Nanobody substitutions at the surface of a PqqD family protein

The target was a PqqD family protein from Sphingomonadaceae, possibly a single domain of it. Its site combined a largely hydrophobic helical surface, bordered by charged residues, with neighbouring strands and loops. All structures and outcomes were computed, and no affinity was measured.

Target sequence: MSELKLDSIVRRNPEMVSADMDGEMVMMSIEDSAYYGLNAVGSNLWEAMEEPVSVTALCDHVTRNFDIDLATCQSDVMELLTDLRERNLVQLAG

Starting nanobody sequence: EVQLVESGGGLVQAGGSLRLSCAASGFTVSLANTYWYRQAPGKEREWVAAILIFGRTYYADSVKGRFTISRDNSKNTVYLQMNSLKPEDTAVYYCNVDPLIAPPGENDYWGQGTQVTVSS

Structure prediction before any mutation:
Amino acid sequence: MSELKLDSIVRRNPEMVSADMDGEMVMMSIEDSAYYGLNAVGSNLWEAMEEPVSVTALCDHVTRNFDIDLATCQSDVMELLTDLRERNLVQLAG
Amino acid sequence: EVQLVESGGGLVQAGGSLRLSCAASGFTVSLANTYWYRQAPGKEREWVAAILIFGRTYYADSVKGRFTISRDNSKNTVYLQMNSLKPEDTAVYYCNVDPLIAPPGENDYWGQGTQVTVSS
Repeated sequence: MSELKLDSIVRRNPEMVSADMDGEMVMMSIEDSAYYGLNAVGSNLWEAMEEPVSVTALCDHVTRNFDIDLATCQSDVMELLTDLRERNLVQLAG
Repeated sequence: EVQLVESGGGLVQAGGSLRLSCAASGFTVSLANTYWYRQAPGKEREWVAAILIFGRTYYADSVKGRFTISRDNSKNTVYLQMNSLKPEDTAVYYCNVDPLIAPPGENDYWGQGTQVTVSS
């Protein structure tokens, strides 16, 4: 799996079927035979990655929506993206 | 499966300190919002502190400046450091988590609690 960088472009996996169920984003992966629910943070990021977006831009998005310092969020965003990539929920674009 | 085990409670004199632990399994603590709540006998459960995904922390006014929430990702554990304890802090303390991603409808997990008793 390629290492993520701040200039990497990511997007949500378009093959996932998702729906909003009582404020929770629910997704199904046929490949994993699994259902996933996202909390408020996860749902926000899922929507922010509908179109390809750089890690830097995603961090800017996070700081706007969660009132968090940009300098402290980059490693956390990369950790989140790494976990989501391992679950095939997010892809490198391009 | 998600499991939470609180520990570190006990009896302590007023002005003393305790560190509570919430050891997690089934998810990664850095990818979850984690909260501490407490409930004294005959009272409603009240929120105490939070550490969110992205590391931001929040505290109830009654504990601000005395309690510190933190996490150790290598041990998959969240801590509540409680200093300058008062008899009013006597309660069962619970950790509660809201993971980034979980099976649908399973985003509200609680531990069994740990008793903290502060004597005057």

Numbering runs sequentially along each chain rather than by an antibody scheme. Substituted residues are the nanobody's, and their contact partners are the target's. Each candidate was made from the current lead, initially the starting nanobody, and compared with it.

The first candidate changed proline 99 to serine and alanine 102 to leucine in CDR3, where their backbones had hydrogen-bonded to Asn39 and Gly37, respectively. The predicted outcome was a loss of affinity. No reliable pose emerged; leucine may have been too bulky so near the target's strand.

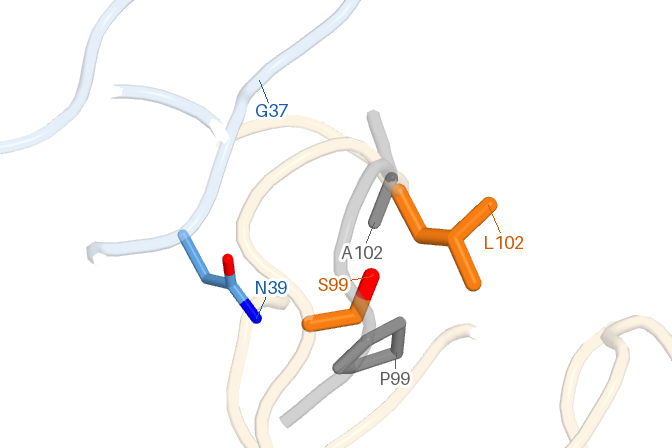
Proline 99 to serine and alanine 102 to leucine, overlaid on the earlier pose near Gly37 and Asn39, with old side chains gray, new ones orange and target residues blue. In every panel, a dashed line is a polar contact in that particular model; only those that persist from model to model count as bonds in the text.

Isoleucine 101 to valine was paired with alanine 102 to glycine. The isoleucine had rested against Tyr36, Leu38 and Arg87, and the alanine had bonded to Gly37. The modelled hold was firmer, making this the current lead. Those contacts persisted, valine also reached Leu89, and the nanobody's Leu31 touched Glu79. Smaller side chains perhaps let the loop settle better.

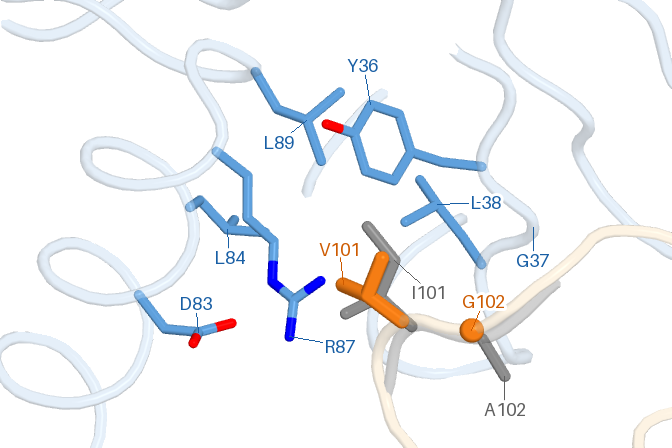
Isoleucine 101 to valine and alanine 102 to glycine near target Tyr36, Gly37, Leu38, Arg87 and Leu89.

Phenylalanine 54 to tyrosine, in CDR2, came with proline 104 to leucine, in CDR3. The phenylalanine had nestled among Val41, Val62, Phe66, Ile68, Asp76, Val77 and Leu80, and the proline against Val26, Tyr35 and Tyr36. All told, predicted binding was much weaker, with no dependable pose. Burying a hydroxyl in a mostly nonpolar pocket could have been costly, as could losing proline's rigidity.

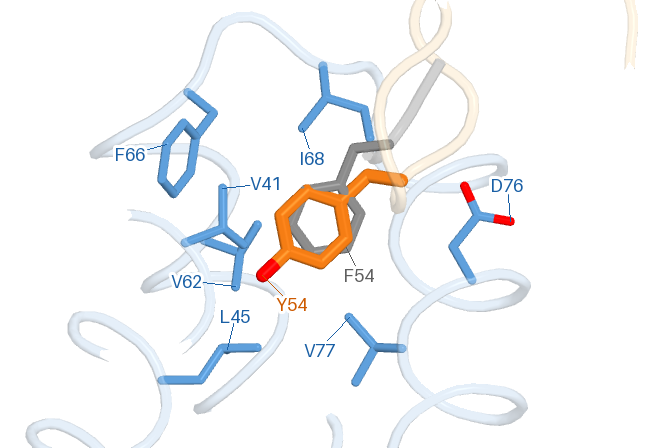
Phenylalanine 54 to tyrosine among target Val41, Val62, Phe66, Ile68 and Val77.

Another candidate combined leucine 100 to phenylalanine with proline 104 to glutamate. The leucine had paired backbones with Asn39 and touched Val41, Gly42, Leu80 and Leu84, while the proline lay on Val26, Tyr35 and Tyr36. The computed hold was far weaker and the placement uncertain. Phenylalanine may have crowded the helices, and glutamate probably suited the aromatic patch poorly.

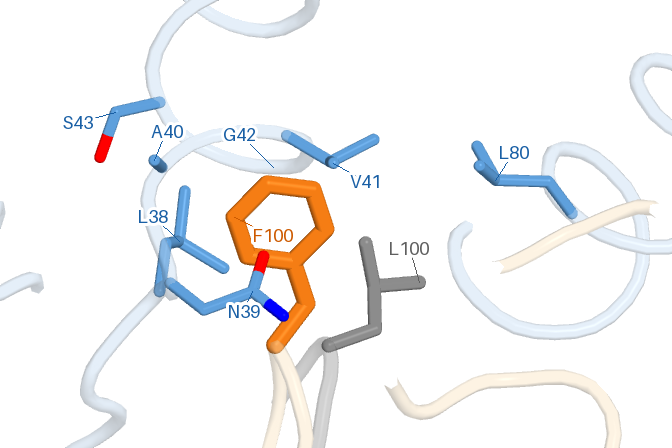
Leucine 100 to phenylalanine, overlaid on the earlier pose near target Asn39, Val41, Gly42 and Leu80.

Proline 99 to lysine and proline 104 to arginine replaced the residues at Asn39 and at the tyrosine patch, respectively. Assessed against the target, this candidate lost predicted affinity. Its pose was unresolved, and two flexible, charged residues may have left CDR3 less ordered.

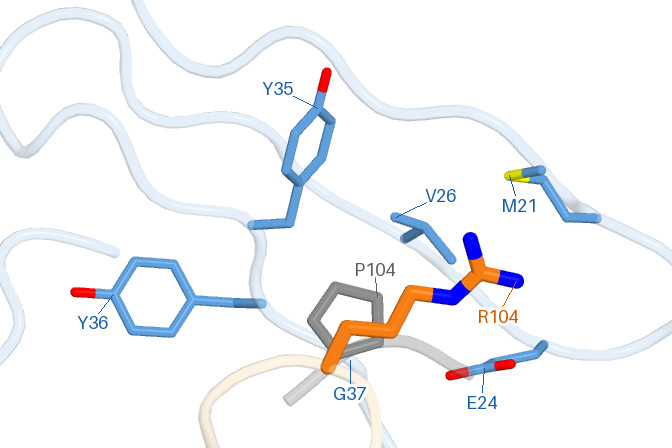
Proline 104 to arginine near target Glu24, Val26, Tyr35 and Tyr36.

Leucine 31 to glutamine, in CDR1, accompanied glycine 105 to arginine, in CDR3. The leucine had touched Glu79, Leu80 and Asp83, and the glycine backbone had bonded to Glu24. Modelled binding was likely looser than the current lead's, and no clear pose formed. Glutamine may have covered Leu80 less well, or arginine may have restricted the loop's backbone.

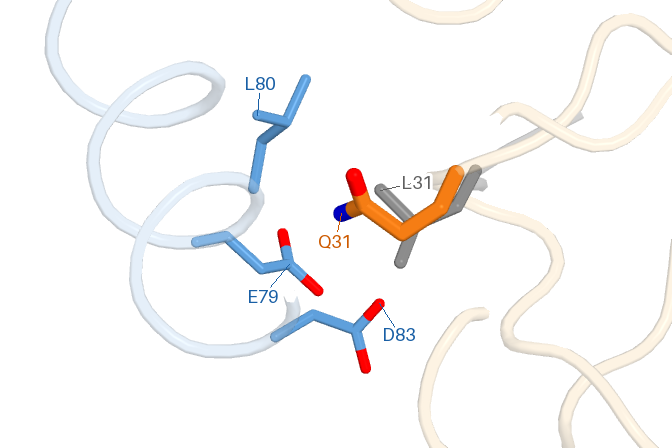
Leucine 31 to glutamine beside target Glu79, Leu80 and Asp83.

Leucine 100 to asparagine and proline 104 to isoleucine revisited the residues lying against Leu80 and the tyrosines. The prediction was a large loss of affinity, without a credible pose. Asparagine would bring a polar amide into nonpolar surroundings, and isoleucine, although hydrophobic, lacks proline's ring.

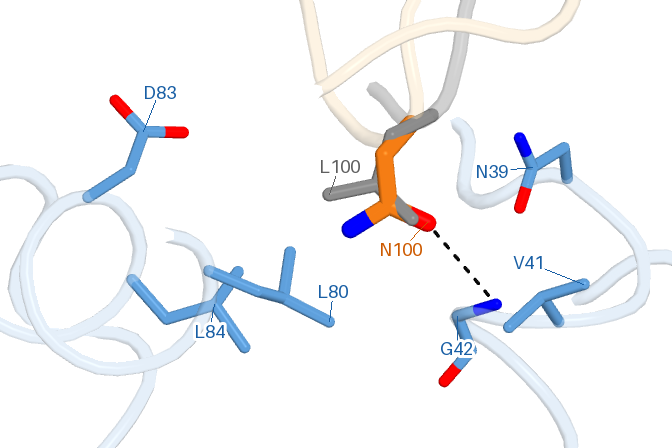
Leucine 100 to asparagine near target Asn39, Val41, Leu80 and Leu84.

Proline 99 to serine was then combined with leucine 100 to valine, at neighbouring residues whose backbones both bonded to Asn39. Relative to the current lead, the predicted hold was much looser. The nanobody could not be placed reliably; valine was perhaps too short to fill the space beside Leu80 and Leu84.

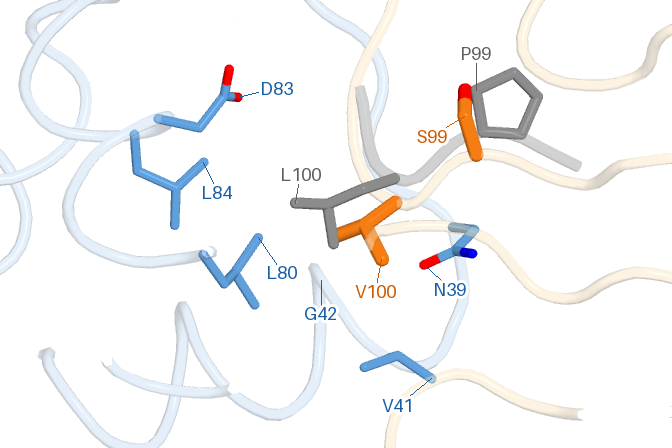
Proline 99 to serine and leucine 100 to valine near target Asn39, Leu80 and Leu84.

Proline 99 to leucine came with valine 101 to isoleucine. The proline had bonded to Asn39, and the valine had touched Tyr36, Leu38, Arg87 and Leu89. Overall, this candidate was expected to bind more weakly, and its pose was uncertain. Isoleucine had fitted in the starting design, so its size alone was an incomplete explanation.

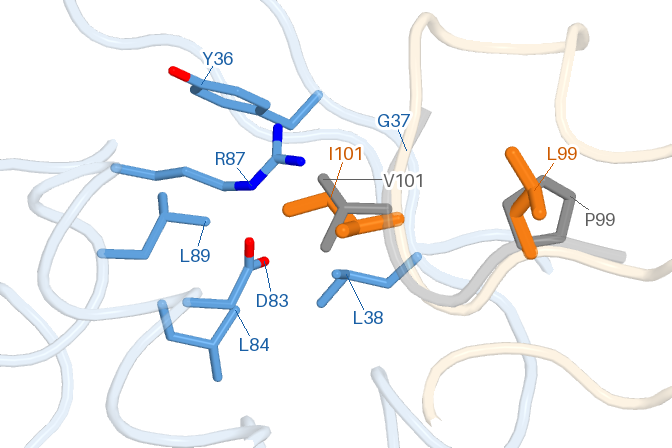
Proline 99 to leucine and valine 101 to isoleucine near target Tyr36, Leu38, Arg87 and Leu89.

Proline 99 to valine and glycine 102 to alanine altered the residues bonded to Asn39 and Gly37. The computed hold was stronger, and this became the current lead. Both bonds survived, and the nanobody's Asn107 gained one to the Gly37 backbone, while its Gly105 lost the bond to Glu24. Valine's preference for an extended backbone may have helped, although the two substitutions were not separated.

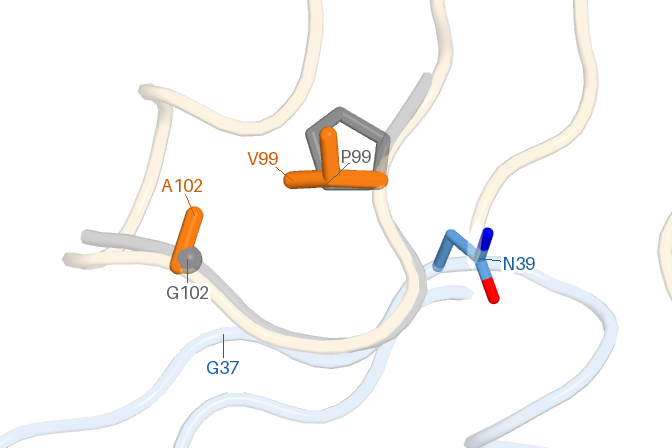
Proline 99 to valine and glycine 102 to alanine beside target Gly37 and Asn39.

Valine 101 to isoleucine was next paired with asparagine 107 to phenylalanine, also in CDR3. The valine had sat by Tyr36, Leu38, Arg87 and Leu89, and the asparagine had bonded to Gly37. Predicted affinity fell sharply, and no trustworthy pose remained. Phenylalanine's side chain cannot make that hydrogen bond, which may have contributed.

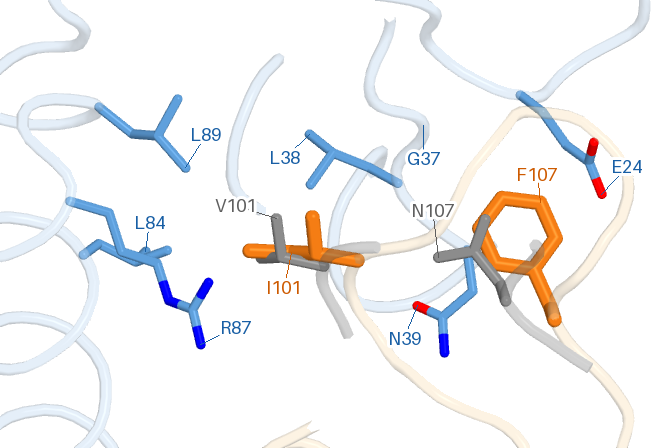
Valine 101 to isoleucine and asparagine 107 to phenylalanine near target Glu24, Gly37, Leu38 and Arg87.

Glycine 55 to histidine, in CDR2, accompanied aspartate 98 to glutamine, in CDR3. The glycine had only grazed Asp76; the aspartate had touched Asn39 and bonded to it through the backbone, close to the similarly charged Glu24. Modelled binding was likely far looser, with the pose undetermined. Any relief of repulsion was apparently outweighed, perhaps by distortion of either loop.

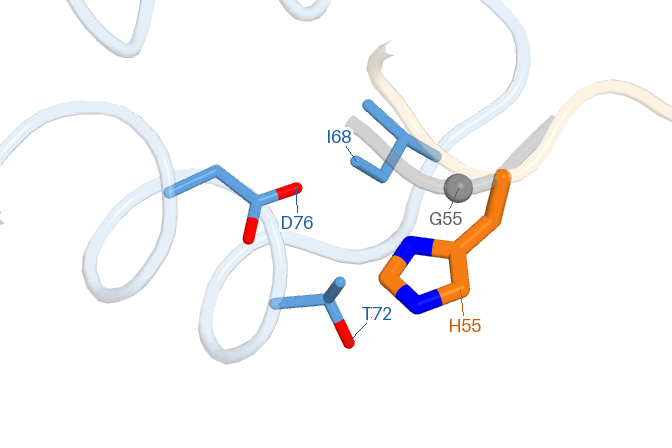
Glycine 55 to histidine near target Ile68, Thr72 and Asp76.

Arginine 56 to lysine, in CDR2, came with asparagine 107 to histidine. The arginine had lain against Asp67, forming a salt bridge and a hydrogen bond to its backbone, and the asparagine had bonded to Gly37. A gain of affinity was predicted, making this the current lead. Lysine kept only the salt bridge. Histidine bonded to Glu24 and lay against it, Gly37, Leu38 and Asn39, while the nanobody's Gly105 regained its Glu24 bond. A ring capable of both packing and hydrogen bonding plausibly suited this edge.

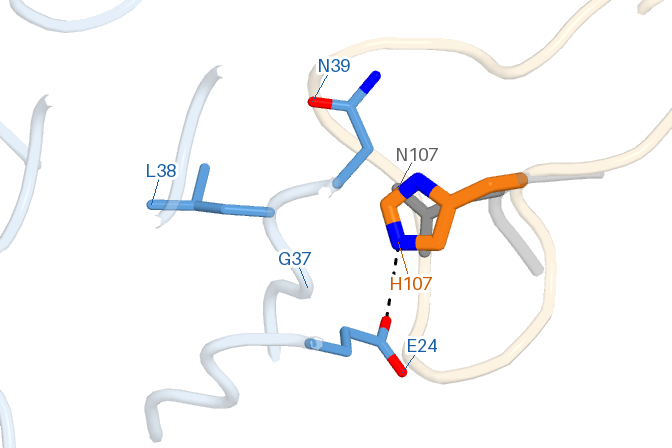
Asparagine 107 to histidine beside target Glu24, Gly37, Leu38 and Asn39.

Threonine 28 to tyrosine, in CDR1, was combined with proline 104 to serine. The threonine had brushed Glu79, and the proline had covered Val26, Tyr35 and Tyr36. Compared with the current lead, the modelled hold was far looser. Tyrosine made no lasting contact, serine scarcely reached Tyr35, and the nanobody's Gly105 and His107 lost Glu24. Its Val101 gained Leu89, but its Asp98 approached Glu24's like charge. The pattern suggested that proline had helped position this stretch of CDR3.

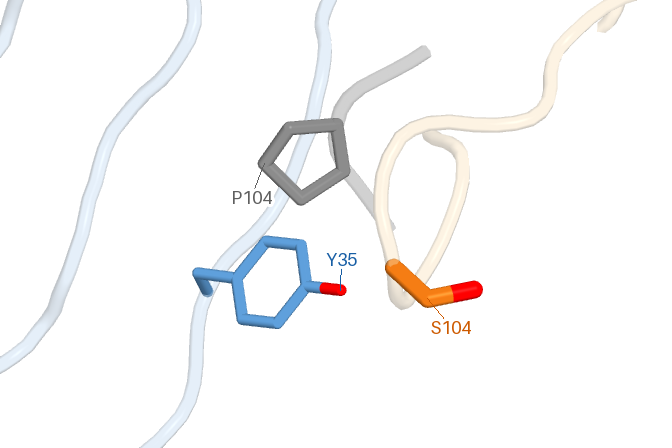
Proline 104 to serine beside target Tyr35, with the old nanobody overlaid on the new pose.

Leucine 31 to glycine and leucine 100 to isoleucine changed two residues that touched Leu80, the former also meeting Asp83 and the latter bonding to Asn39. Altogether, predicted binding was much weaker, and no convincing pose was found. Removing one side chain and reshaping the other probably left Leu80 poorly covered.

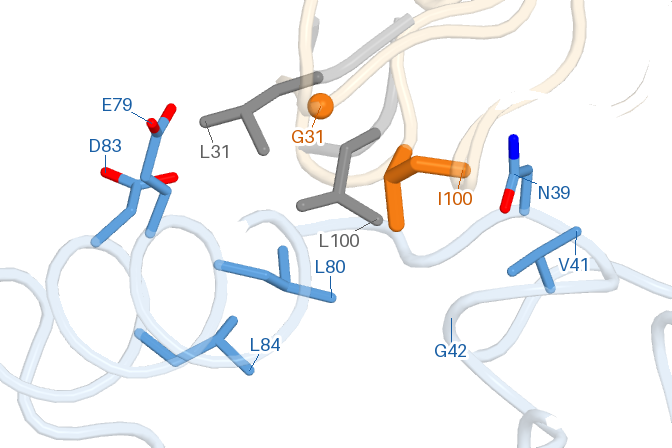
Leucine 31 to glycine and leucine 100 to isoleucine near target Asn39, Leu80 and Asp83.

Aspartate 98 to glutamine and alanine 102 to leucine enlarged the residues bonded to Asn39 and Gly37. The expected hold was far weaker, with no settled pose. Each substitution had appeared in an earlier unfavorable pair, consistent with limited room along the strand.

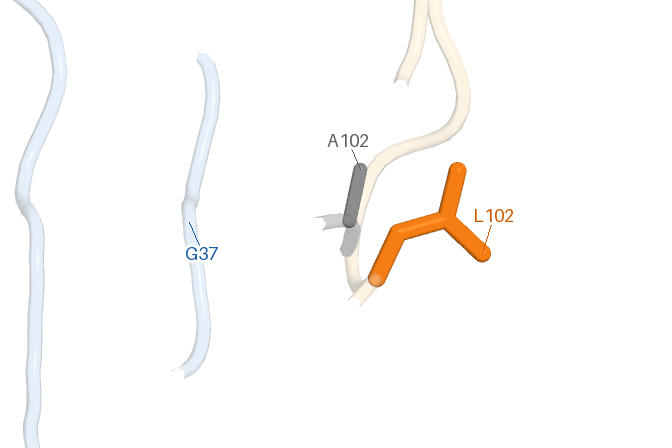
Alanine 102 to leucine beside target Gly37.

Leucine 31 to valine was paired with valine 101 to proline. The leucine had touched Leu80 and Asp83, and the valine Tyr36, Leu38 and Arg87. Computed affinity dropped steeply, and the placement was unreliable. Valine may have lacked reach, while proline could have bent the segment pairing with the target's backbone.

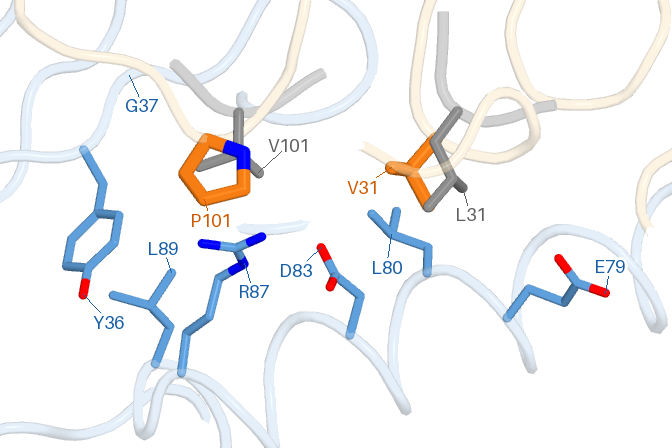
Leucine 31 to valine and valine 101 to proline near target Tyr36, Leu80, Asp83 and Arg87.

Leucine 31 to isoleucine and valine 99 to alanine altered the residue against Leu80 and Asp83 and the one bonded to Asn39. Predicted binding was likely much looser than the current lead's. Yet those contacts persisted, and the nanobody's Arg71 gained a salt bridge to Asp76 while its Leu100 touched Gly42. The contacts did not explain the loss.

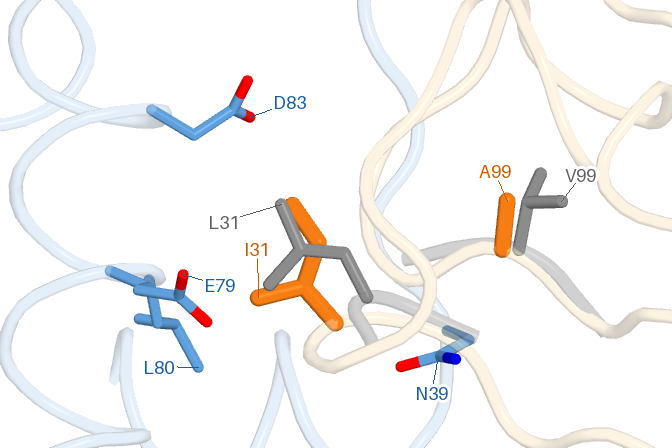
Leucine 31 to isoleucine and valine 99 to alanine near target Asn39, Leu80 and Asp83.

Threonine 28 to arginine came with leucine 52 to proline, in CDR2. The threonine had grazed Glu79, and the leucine had made no consistent contact. The predicted outcome was a gain of affinity, and both were retained. Arginine only brushed Glu86 and proline made no steady contact, but the nanobody's Lys56 now lay against Asp67 and paired backbones with it, and its Asp98 added a hydrogen bond to Asn39. The benefit may have been indirect, through CDR2 shape or attraction to the acidic helix.

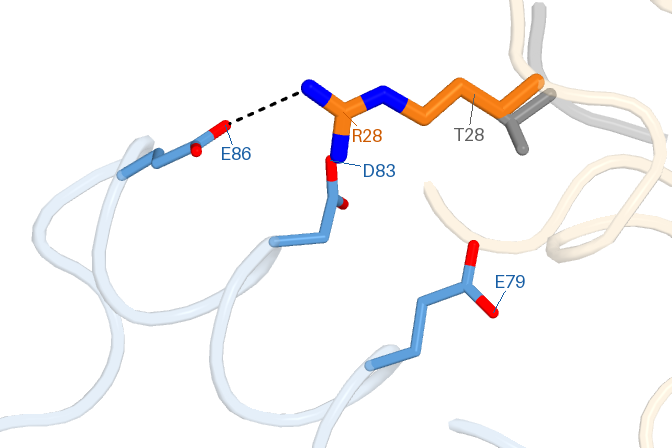
Threonine 28 to arginine near target Glu79, Asp83 and Glu86.

That candidate was the best overall, with a confidently modelled interface and predicted binding far stronger than at the start. It carried threonine 28 to arginine, leucine 52 to proline, arginine 56 to lysine, proline 99 to valine, isoleucine 101 to valine and asparagine 107 to histidine.

Final nanobody sequence: EVQLVESGGGLVQAGGSLRLSCAASGFRVSLANTYWYRQAPGKEREWVAAIPIFGKTYYADSVKGRFTISRDNSKNTVYLQMNSLKPEDTAVYYCNVDVLVAPPGEHDYWGQGTQVTVSS

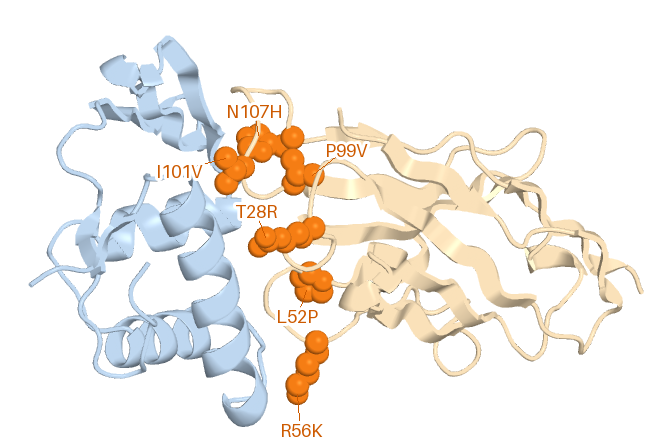
The final complex, with the target pale blue, the nanobody pale orange and side chains differing from the start as orange spheres.

Because substitutions came in pairs, preferences at single positions remained inferences. The predictions favored phenylalanine at nanobody position 54 for the helical pocket, leucines at 31 and 100 against the target's Leu80, and proline at 104 on its tyrosines. They favored CDR3 backbone bonding to Asn39 and Gly37, with aspartate at 98, valines at 99 and 101, and alanine or glycine at 102. At the rim, they favored a positive residue at 56 for Asp67 and histidine at 107 for Glu24. They disfavored bulk at 102, glutamine at 98, and every tested replacement of the nanobody's Leu31, Phe54, Leu100 and Pro104, even by chemically similar residues.